Q: The target is a Bro-N domain-containing protein from Ktedonobacter sp.

Target sequence: MTNEPEQLHTSPFDATRQTTTEGGEYWSARDLAKLLSYSTWQKFQKVILQAQKACEQSGQAVADHFNHQVKMVPIGSGAQRNREDYQLSRYACYLLVQSKTYFTHFISS

Starting minibinder: DNNNDEEDEKLIELAEQLIKNFKLIVIINGSSKEIEKAYKETRKKLEKIMKSKSPKVVKKAKEVYKELEEVYKEVQ

Predicted starting complex, target first:
Amino acid sequence: MTNEPEQLHTSPFDATRQTTTEGGEYWSARDLAKLLSYSTWQKFQKVILQAQKACEQSGQAVADHFNHQVKMVPIGSGAQRNREDYQLSRYACYLLVQSKTYFTHFISS
Amino acid sequence: DNNNDEEDEKLIELAEQLIKNFKLIVIINGSSKEIEKAYKETRKKLEKIMKSKSPKVVKKAKEVYKELEEVYKEVQ
């Protein structure tokens, strides 16, 4: 039995899912920000922070679900900068869906 | 007028958040039943936003509604 561990990507949504050698699933927060069309990284970081708070409240260890990463990325002319990212568990991704304060307020009125 | 622009921006952001939430549900779920439930809920919320009197809010909500239909079609 050979796994195709890297991916059989049938849609753009499936293509963002990555697996560890041990079979764990994760998503890059930077990949999700692009797929979800966030206009800035900072806007998506706010959503990540809200999800981290929900993770703590559920009694789950934040670091297990939001694995912080720092990459050196080229910015042109051979220059590089630090760019943070997160490897997000499936549970972390679920938590990103919740807690839209504007939405709850709008629906209630 | 400034209050109208601020409210419009909040409703536009809400519409954009709705499609983002739906895409996340698609990404994380393997169950077509959960995706269908999320689709119906998202559609209803966009329809409420489309009742706005602001033309630019309605335009954005219609754009998002079209994207919702396209994403849902892709995962059926």

A: Every structure and binding effect here is computed, not measured.

Q: The binder's Lys45, in helix 2, packs against target Phe103. After K45D, how well does it bind?

A: Probably better than before, making this variant the template. Asp45 only grazes target Lys100 and Ile107, while binder Lys10 replaces Lys48 against target Phe106. Swapping positive for negative charge near Lys100 may help.

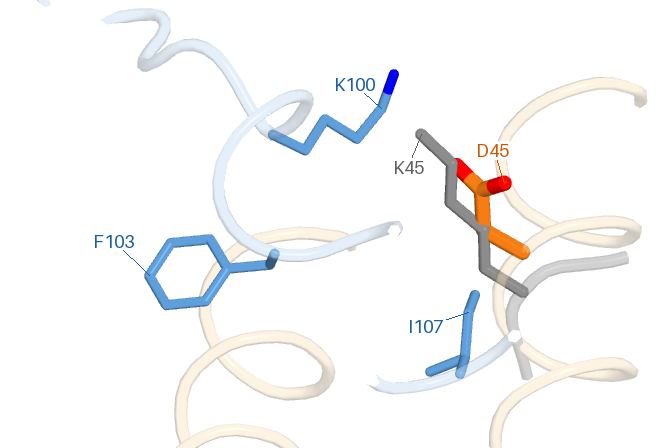
K45D near target Lys100, Phe103 and Ile107, with the old side chain gray, the new orange and the target blue. Dashes in these pictures mark polar contacts in a single prediction; the text goes by what most predictions agree on, which may be fewer bonds.

Q: In helix 1, binder Leu18 has no steady contact and Leu24 packs against target Leu36, Leu96 and Val97; in helix 2, Ile49 meets target Ile107. Does L18Y/L24P/I49P lose affinity?

A: Yes, a large loss is predicted, with no reliable pose. Prolines lack the backbone NH that helices need, so both helices may suffer.

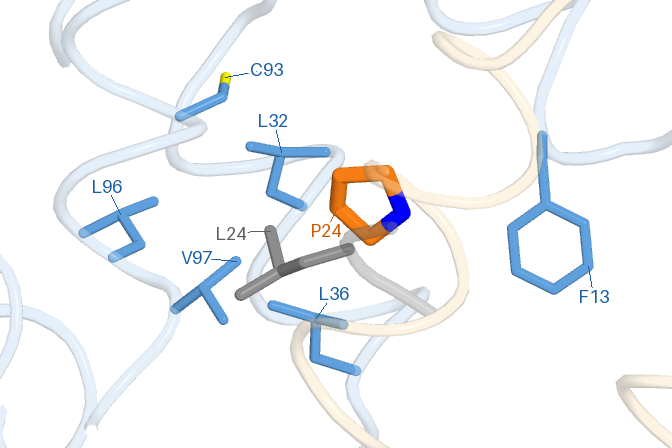
L24P overlaid on the template's pose, near target Leu36, Leu96 and Val97.

Q: Does L24F alone, at that same hydrophobic patch, strengthen, weaken or preserve binding?

A: It weakens it greatly, by this estimate, and no dependable placement emerges. Phenylalanine is also hydrophobic, so the likely trouble is a rigid ring too bulky for the space.

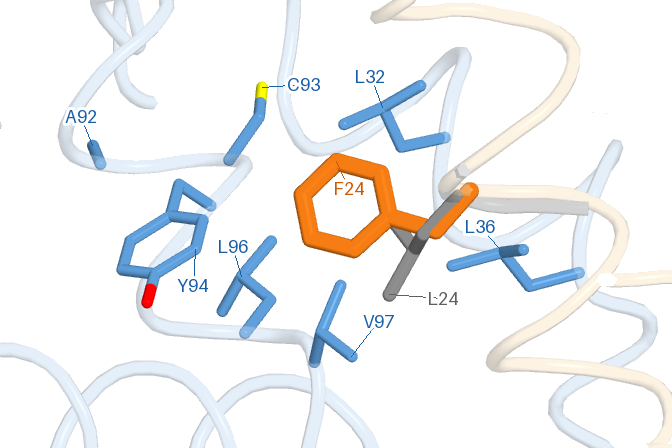
L24F overlaid on the template's pose, near target Leu36, Leu96 and Val97.

Q: Binder Leu11, Ile49 and Val71, one per helix, touch target Phe106, Ile107 and Phe13 respectively. Would L11I/I49F/V71I bind better or worse?

A: Neither; it is predicted to be about the same, so the template stays. Both new isoleucines keep the old contacts, as suits conservative replacements. Phe49 finds no steady partner, suggesting that the Ile107 contact is dispensable.

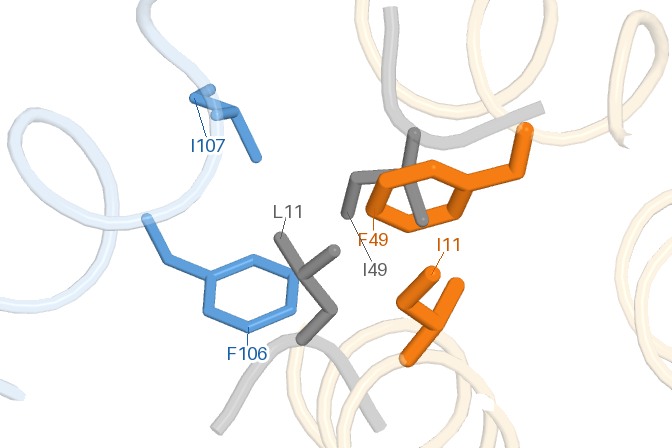
I49F and L11I with target Phe106 and Ile107.

Q: Binder Lys23 packs against target Phe13 and Leu36 and hydrogen-bonds to the Leu35 backbone. Beside it is Leu24, while Glu74 in helix 3 meets target Pro12. How does K23Y/L24S/E74N bind?

A: Probably far less well, with no trustworthy pose. Small, polar serine cannot fill leucine's space, and tyrosine may not reproduce lysine's hydrogen bond, though the effects cannot be separated.

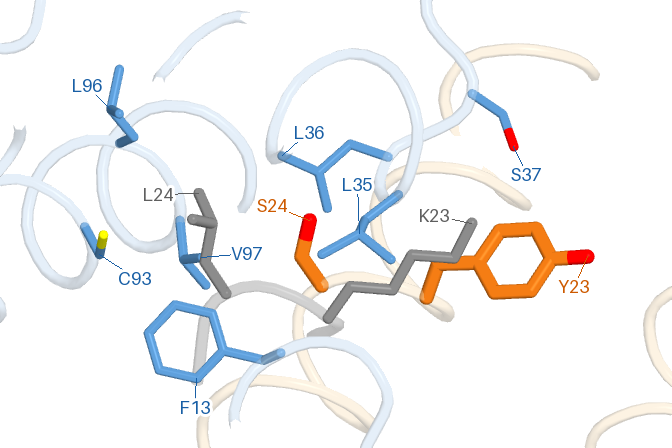
K23Y and L24S near target Phe13, Leu35, Leu36 and Val97.

Q: Binder Glu7 grazes target Ser109, Glu13 has no steady partner, and Glu74 meets target Pro12. Does E7L/E13D/E74M lose affinity?

A: No, predicted affinity is preserved, and the template stands. Leu7 makes no lasting contact, Asp13 brushes target Tyr102, and Met74 brushes target Phe13. Binder Lys10 leaves target Phe106. These positions seem peripheral.

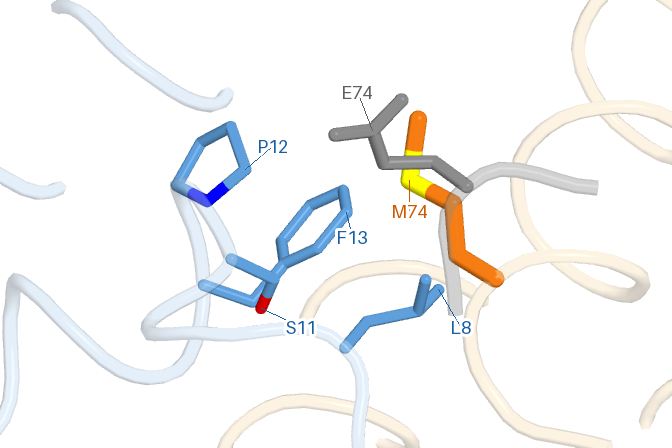
E74M near target Pro12 and Phe13.

Q: Along helix 1, binder Glu13 is free, Leu14 touches target Phe103, and Lys20 touches target Tyr38. What is your estimate for E13L/L14M/K20M?

A: Much weaker binding, by this estimate, with no clear docking position. Removing two charges and putting flexible methionine against Phe103 could each matter, but no single cause is identifiable.

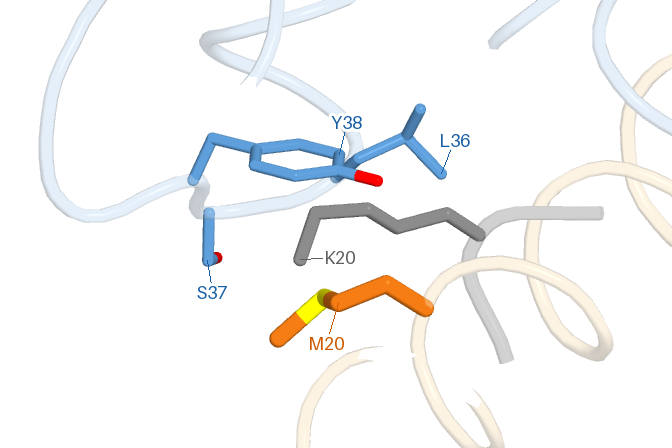
K20M near target Leu36, Ser37 and Tyr38.

Q: Binder Lys23 lies against target Phe13 and Leu36 and bonds to the Leu35 backbone. Would K23R bind better or worse?

A: Worse than the template, in the prediction. Arg23 merely skims Leu36 and the binder shifts. Its Gln17 and Lys20 gain hydrogen bonds to target Tyr38 and the Ser37 backbone, but Ile27 leaves target Trp27 and Val71 leaves Phe13. The charge is unchanged, so lysine's slimmer shape probably matters.

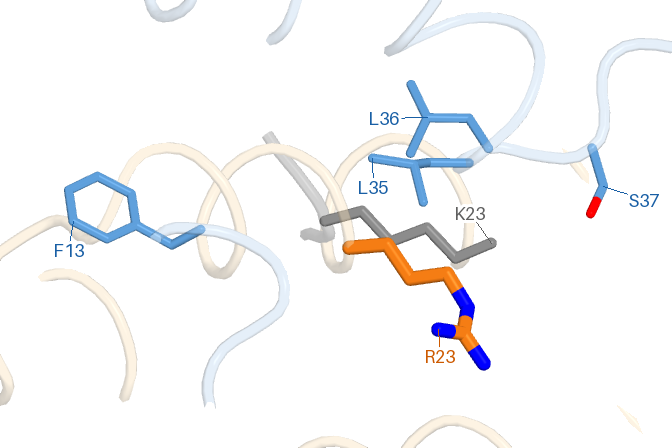
K23R near target Phe13, Leu35 and Leu36.

Q: Binder Lys20 meets target Tyr38, and Leu24 occupies its hydrophobic patch. Ile28 packs against target Cys93 and Tyr94, with a backbone hydrogen bond to Arg90. How does K20R/L24A/I28A bind?

A: Probably far less well; the model cannot place it with confidence. The two alanines likely strip too much hydrophobic surface from one face of helix 1.

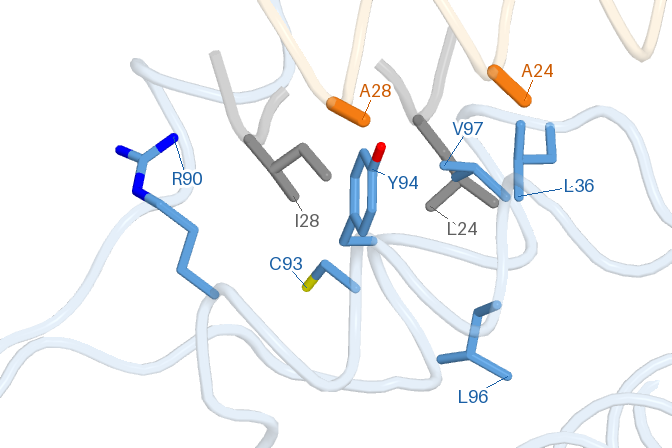
I28A and L24A near target Leu36, Cys93, Tyr94 and Val97.

Q: Does L24D, changing only the binder residue against target Leu36, Leu96 and Val97, lose affinity?

A: Yes, the computed loss is large. Asp24 still touches Leu36 and Val97, but the pose moves, and binder Lys23 loses its hold on target Phe13, Leu35 and Leu36. Burying a carboxylate among nonpolar side chains is probably costly.

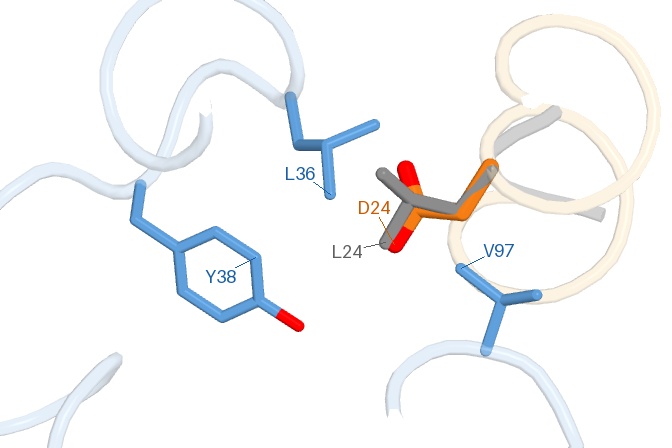
L24D near target Leu36 and Val97, with the old binder overlaid on the new pose.

Q: Besides Leu24 in its patch, the binder has loop residue Asn29 grazing target Arg90, and Lys48 against target Ile107. Does L24F/N29W/K48A strengthen, weaken or preserve binding?

A: It weakens it sharply, by this estimate, leaving no credible pose. L24F does that alone, so little can be inferred about the other replacements.

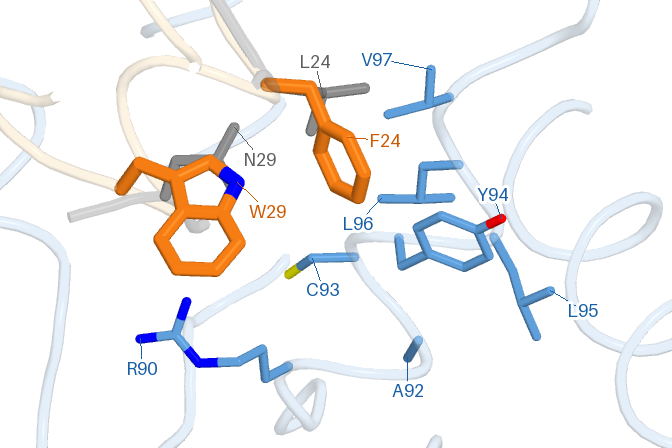
L24F and N29W overlaid on the template's pose, near target Arg90, Leu96 and Val97.

Q: Binder Leu14 touches target Phe103, Leu18 has no steady partner, and Lys20 touches target Tyr38. Would L14F/L18F/K20R bind better or worse?

A: Better, as modelled, and it becomes the template. Phe14 packs against target Tyr102, Phe103 and Phe106, and Phe18 against Lys100 and Phe103. Arg20 keeps Tyr38 and hydrogen-bonds to the target backbone at Leu36 and Ser37. Rings plausibly suit this aromatic surface, and arginine offers more hydrogen-bond donors, but no replacement can claim sole credit.

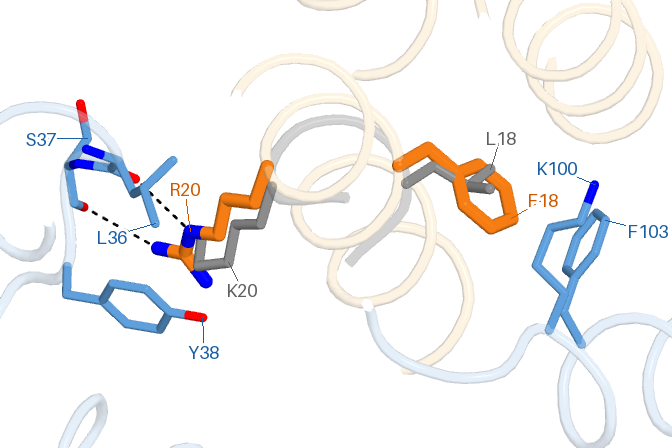
K20R and L18F with target Leu36, Ser37, Tyr38, Lys100 and Phe103.

Q: Binder Phe14 now meets those three rings, Gln17 hydrogen-bonds to the backbone of target Gln98 and Ser99, and Glu41 grazes target Lys100. How does F14M/Q17E/E41S bind?

A: Probably less well than before. Met14 and Ser41 have no steady contacts, and Glu17 only brushes target Gln98 and Tyr102. The pose shifts, pulling binder Phe18 off Lys100. Lost aromatic packing may contribute, as may glutamate's inability to donate hydrogen bonds.

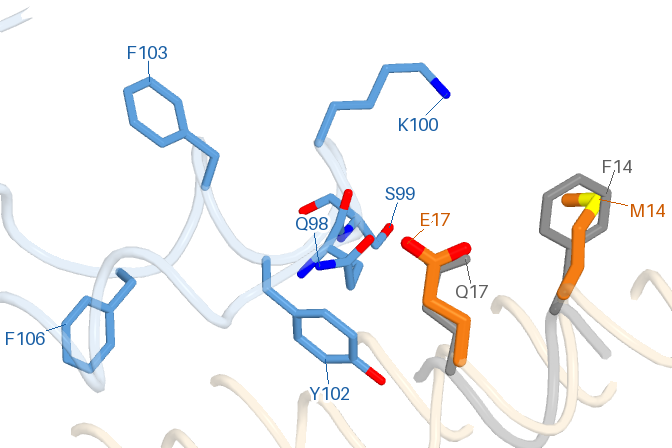
Q17E and F14M near target Gln98, Tyr102, Phe103 and Phe106.

Q: Binder Asn29 lightly touches target Arg90. Does N29A lose affinity?

A: No, affinity is expected to hold, and the template is unchanged. Ala29 makes the same faint contact, so the amide apparently adds little.

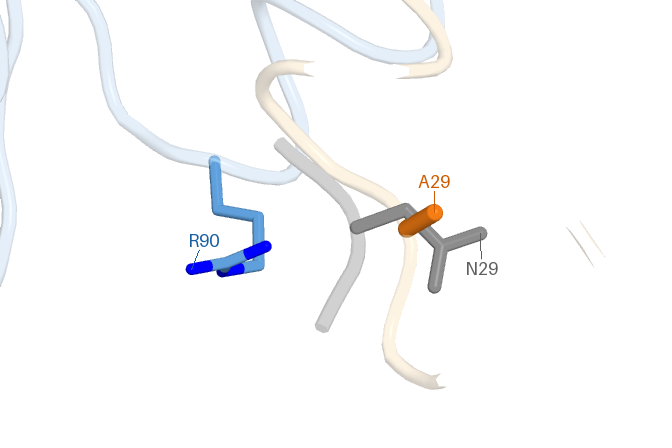
N29A beside target Arg90.

Q: Binder Lys48 now rests against target Phe103. What is your estimate for K48I?

A: It preserves binding, by this estimate, and is not kept. Ile48 meets target Ile107 instead, perhaps an even trade of nonpolar contacts.

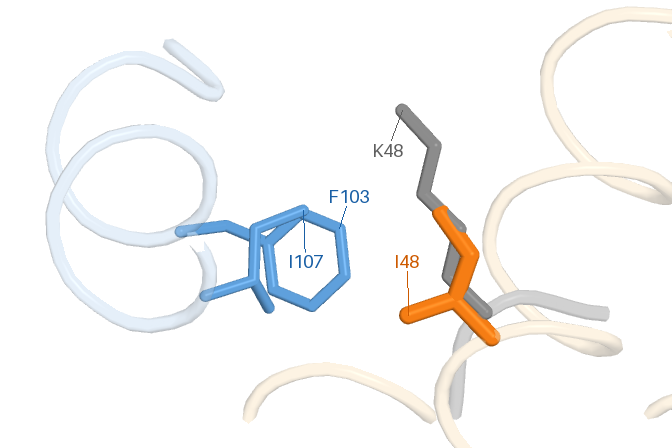
K48I with target Phe103 and Ile107.

Q: Binder Lys10 touches target Phe106, Gln17 bonds to the target's Gln98 and Ser99 backbone, and Leu68 in helix 3 has no steady contact. Would K10P/Q17M/L68V bind better or worse?

A: Better, by prediction, so this is the new template. Pro10 keeps Phe106, and Val68 still has no partner. Met17 gives up the hydrogen bonds but packs against Gln98 and Lys100. That packing may help, and proline may be tolerated this early in helix 1, but the contacts do not settle the cause.

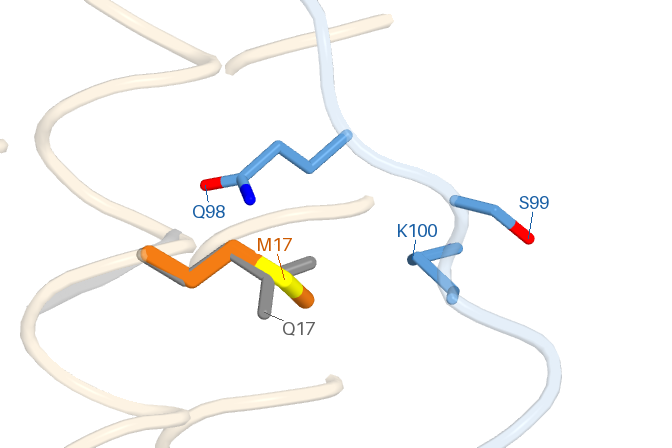
Q17M with target Gln98, Ser99 and Lys100.

Q: On this template, binder Asn29 still grazes target Arg90. After N29A, how well does it bind?

A: Probably about as well as before, so asparagine stays. Ala29 skims target Arg90 and Tyr94. Binder Ile28 and Glu74 gain contacts with target Trp27 and Ser11, while Arg20 loses its bond to Ser37, changes that may cancel out.

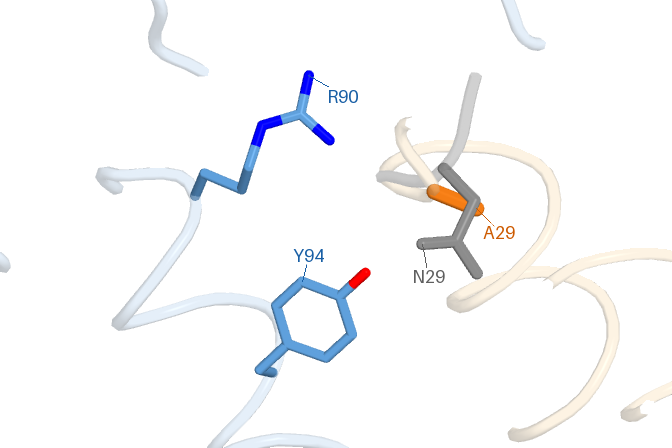
N29A near target Arg90 and Tyr94.

Q: Does K48M, replacing the binder lysine against target Phe103, lose affinity?

A: No, computed affinity is preserved, and the template remains. Met48 touches both Phe103 and Ile107 with no evident benefit, again suggesting a tolerant position.

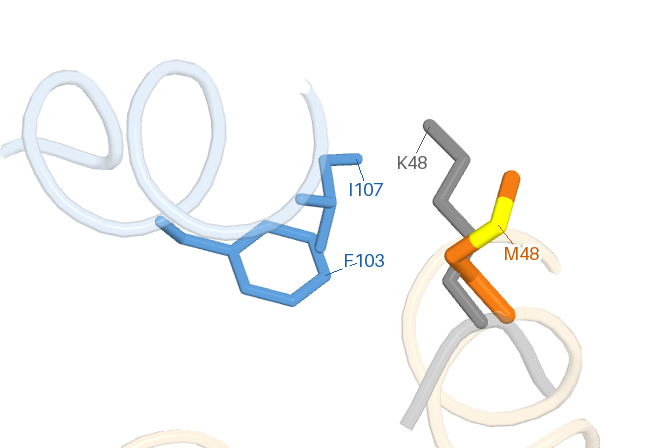
K48M with target Phe103 and Ile107.

Q: Binder Leu24 retains its patch. Asp45 now forms a salt bridge with target Lys100 and, like Ile49, packs against target Phe103. Does L24F/D45L/I49M strengthen, weaken or preserve binding?

A: It weakens it greatly, by this estimate, with no convincing pose. Leucine cannot form that salt bridge, but the ring at 24 may be explanation enough.

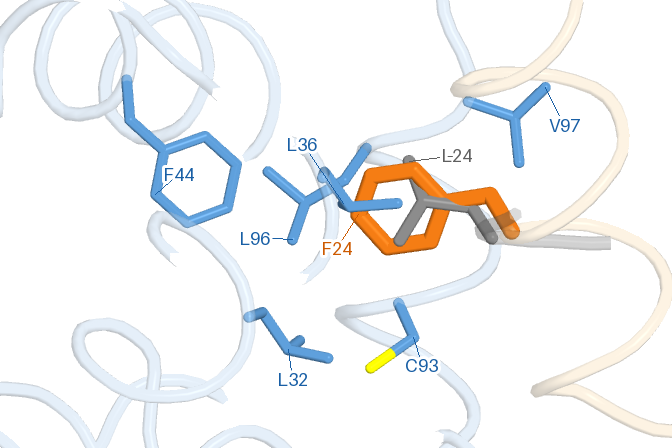
L24F near target Leu36, Leu96 and Val97.

Q: Which design is best overall?

A: The template carrying K10P/L14F/Q17M/L18F/K20R/K45D/L68V, which has a confidently modelled interface and is predicted to bind far better than the start.

Final sequence: DNNNDEEDEPLIEFAEMFIRNFKLIVIINGSSKEIEKAYKETRKDLEKIMKSKSPKVVKKAKEVYKEVEEVYKEVQ

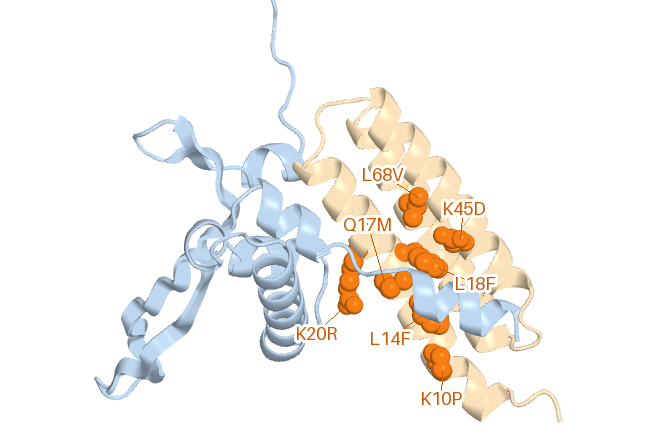
The final complex, with the target pale blue, the binder pale orange and the changed side chains as orange spheres.

Q: What does this target want from a binder?

A: The predictions favor helix 1 spanning two hydrophobic areas. At one, binder Leu24 fits against target Leu36, Leu96 and Val97, supported by Val26, Ile27 and Ile28 covering target Phe13, Trp27, Cys93 and Tyr94. At the other, binder Phe14 and Phe18, introduced together, cover the surface around target Phe103, with Met17 alongside.

They also favor lysine at binder position 23 and probably arginine at 20, both bonding to the target backbone from Leu35 to Ser37, and aspartate at 45 facing target Lys100. Binder positions 29 and 48 tolerate the replacements tried.

They argue against arginine at 23, mid-helix prolines and, tentatively, methionine at 14. Above all, they favor keeping Leu24: every variant that makes it larger, smaller, charged or proline is predicted to bind far worse.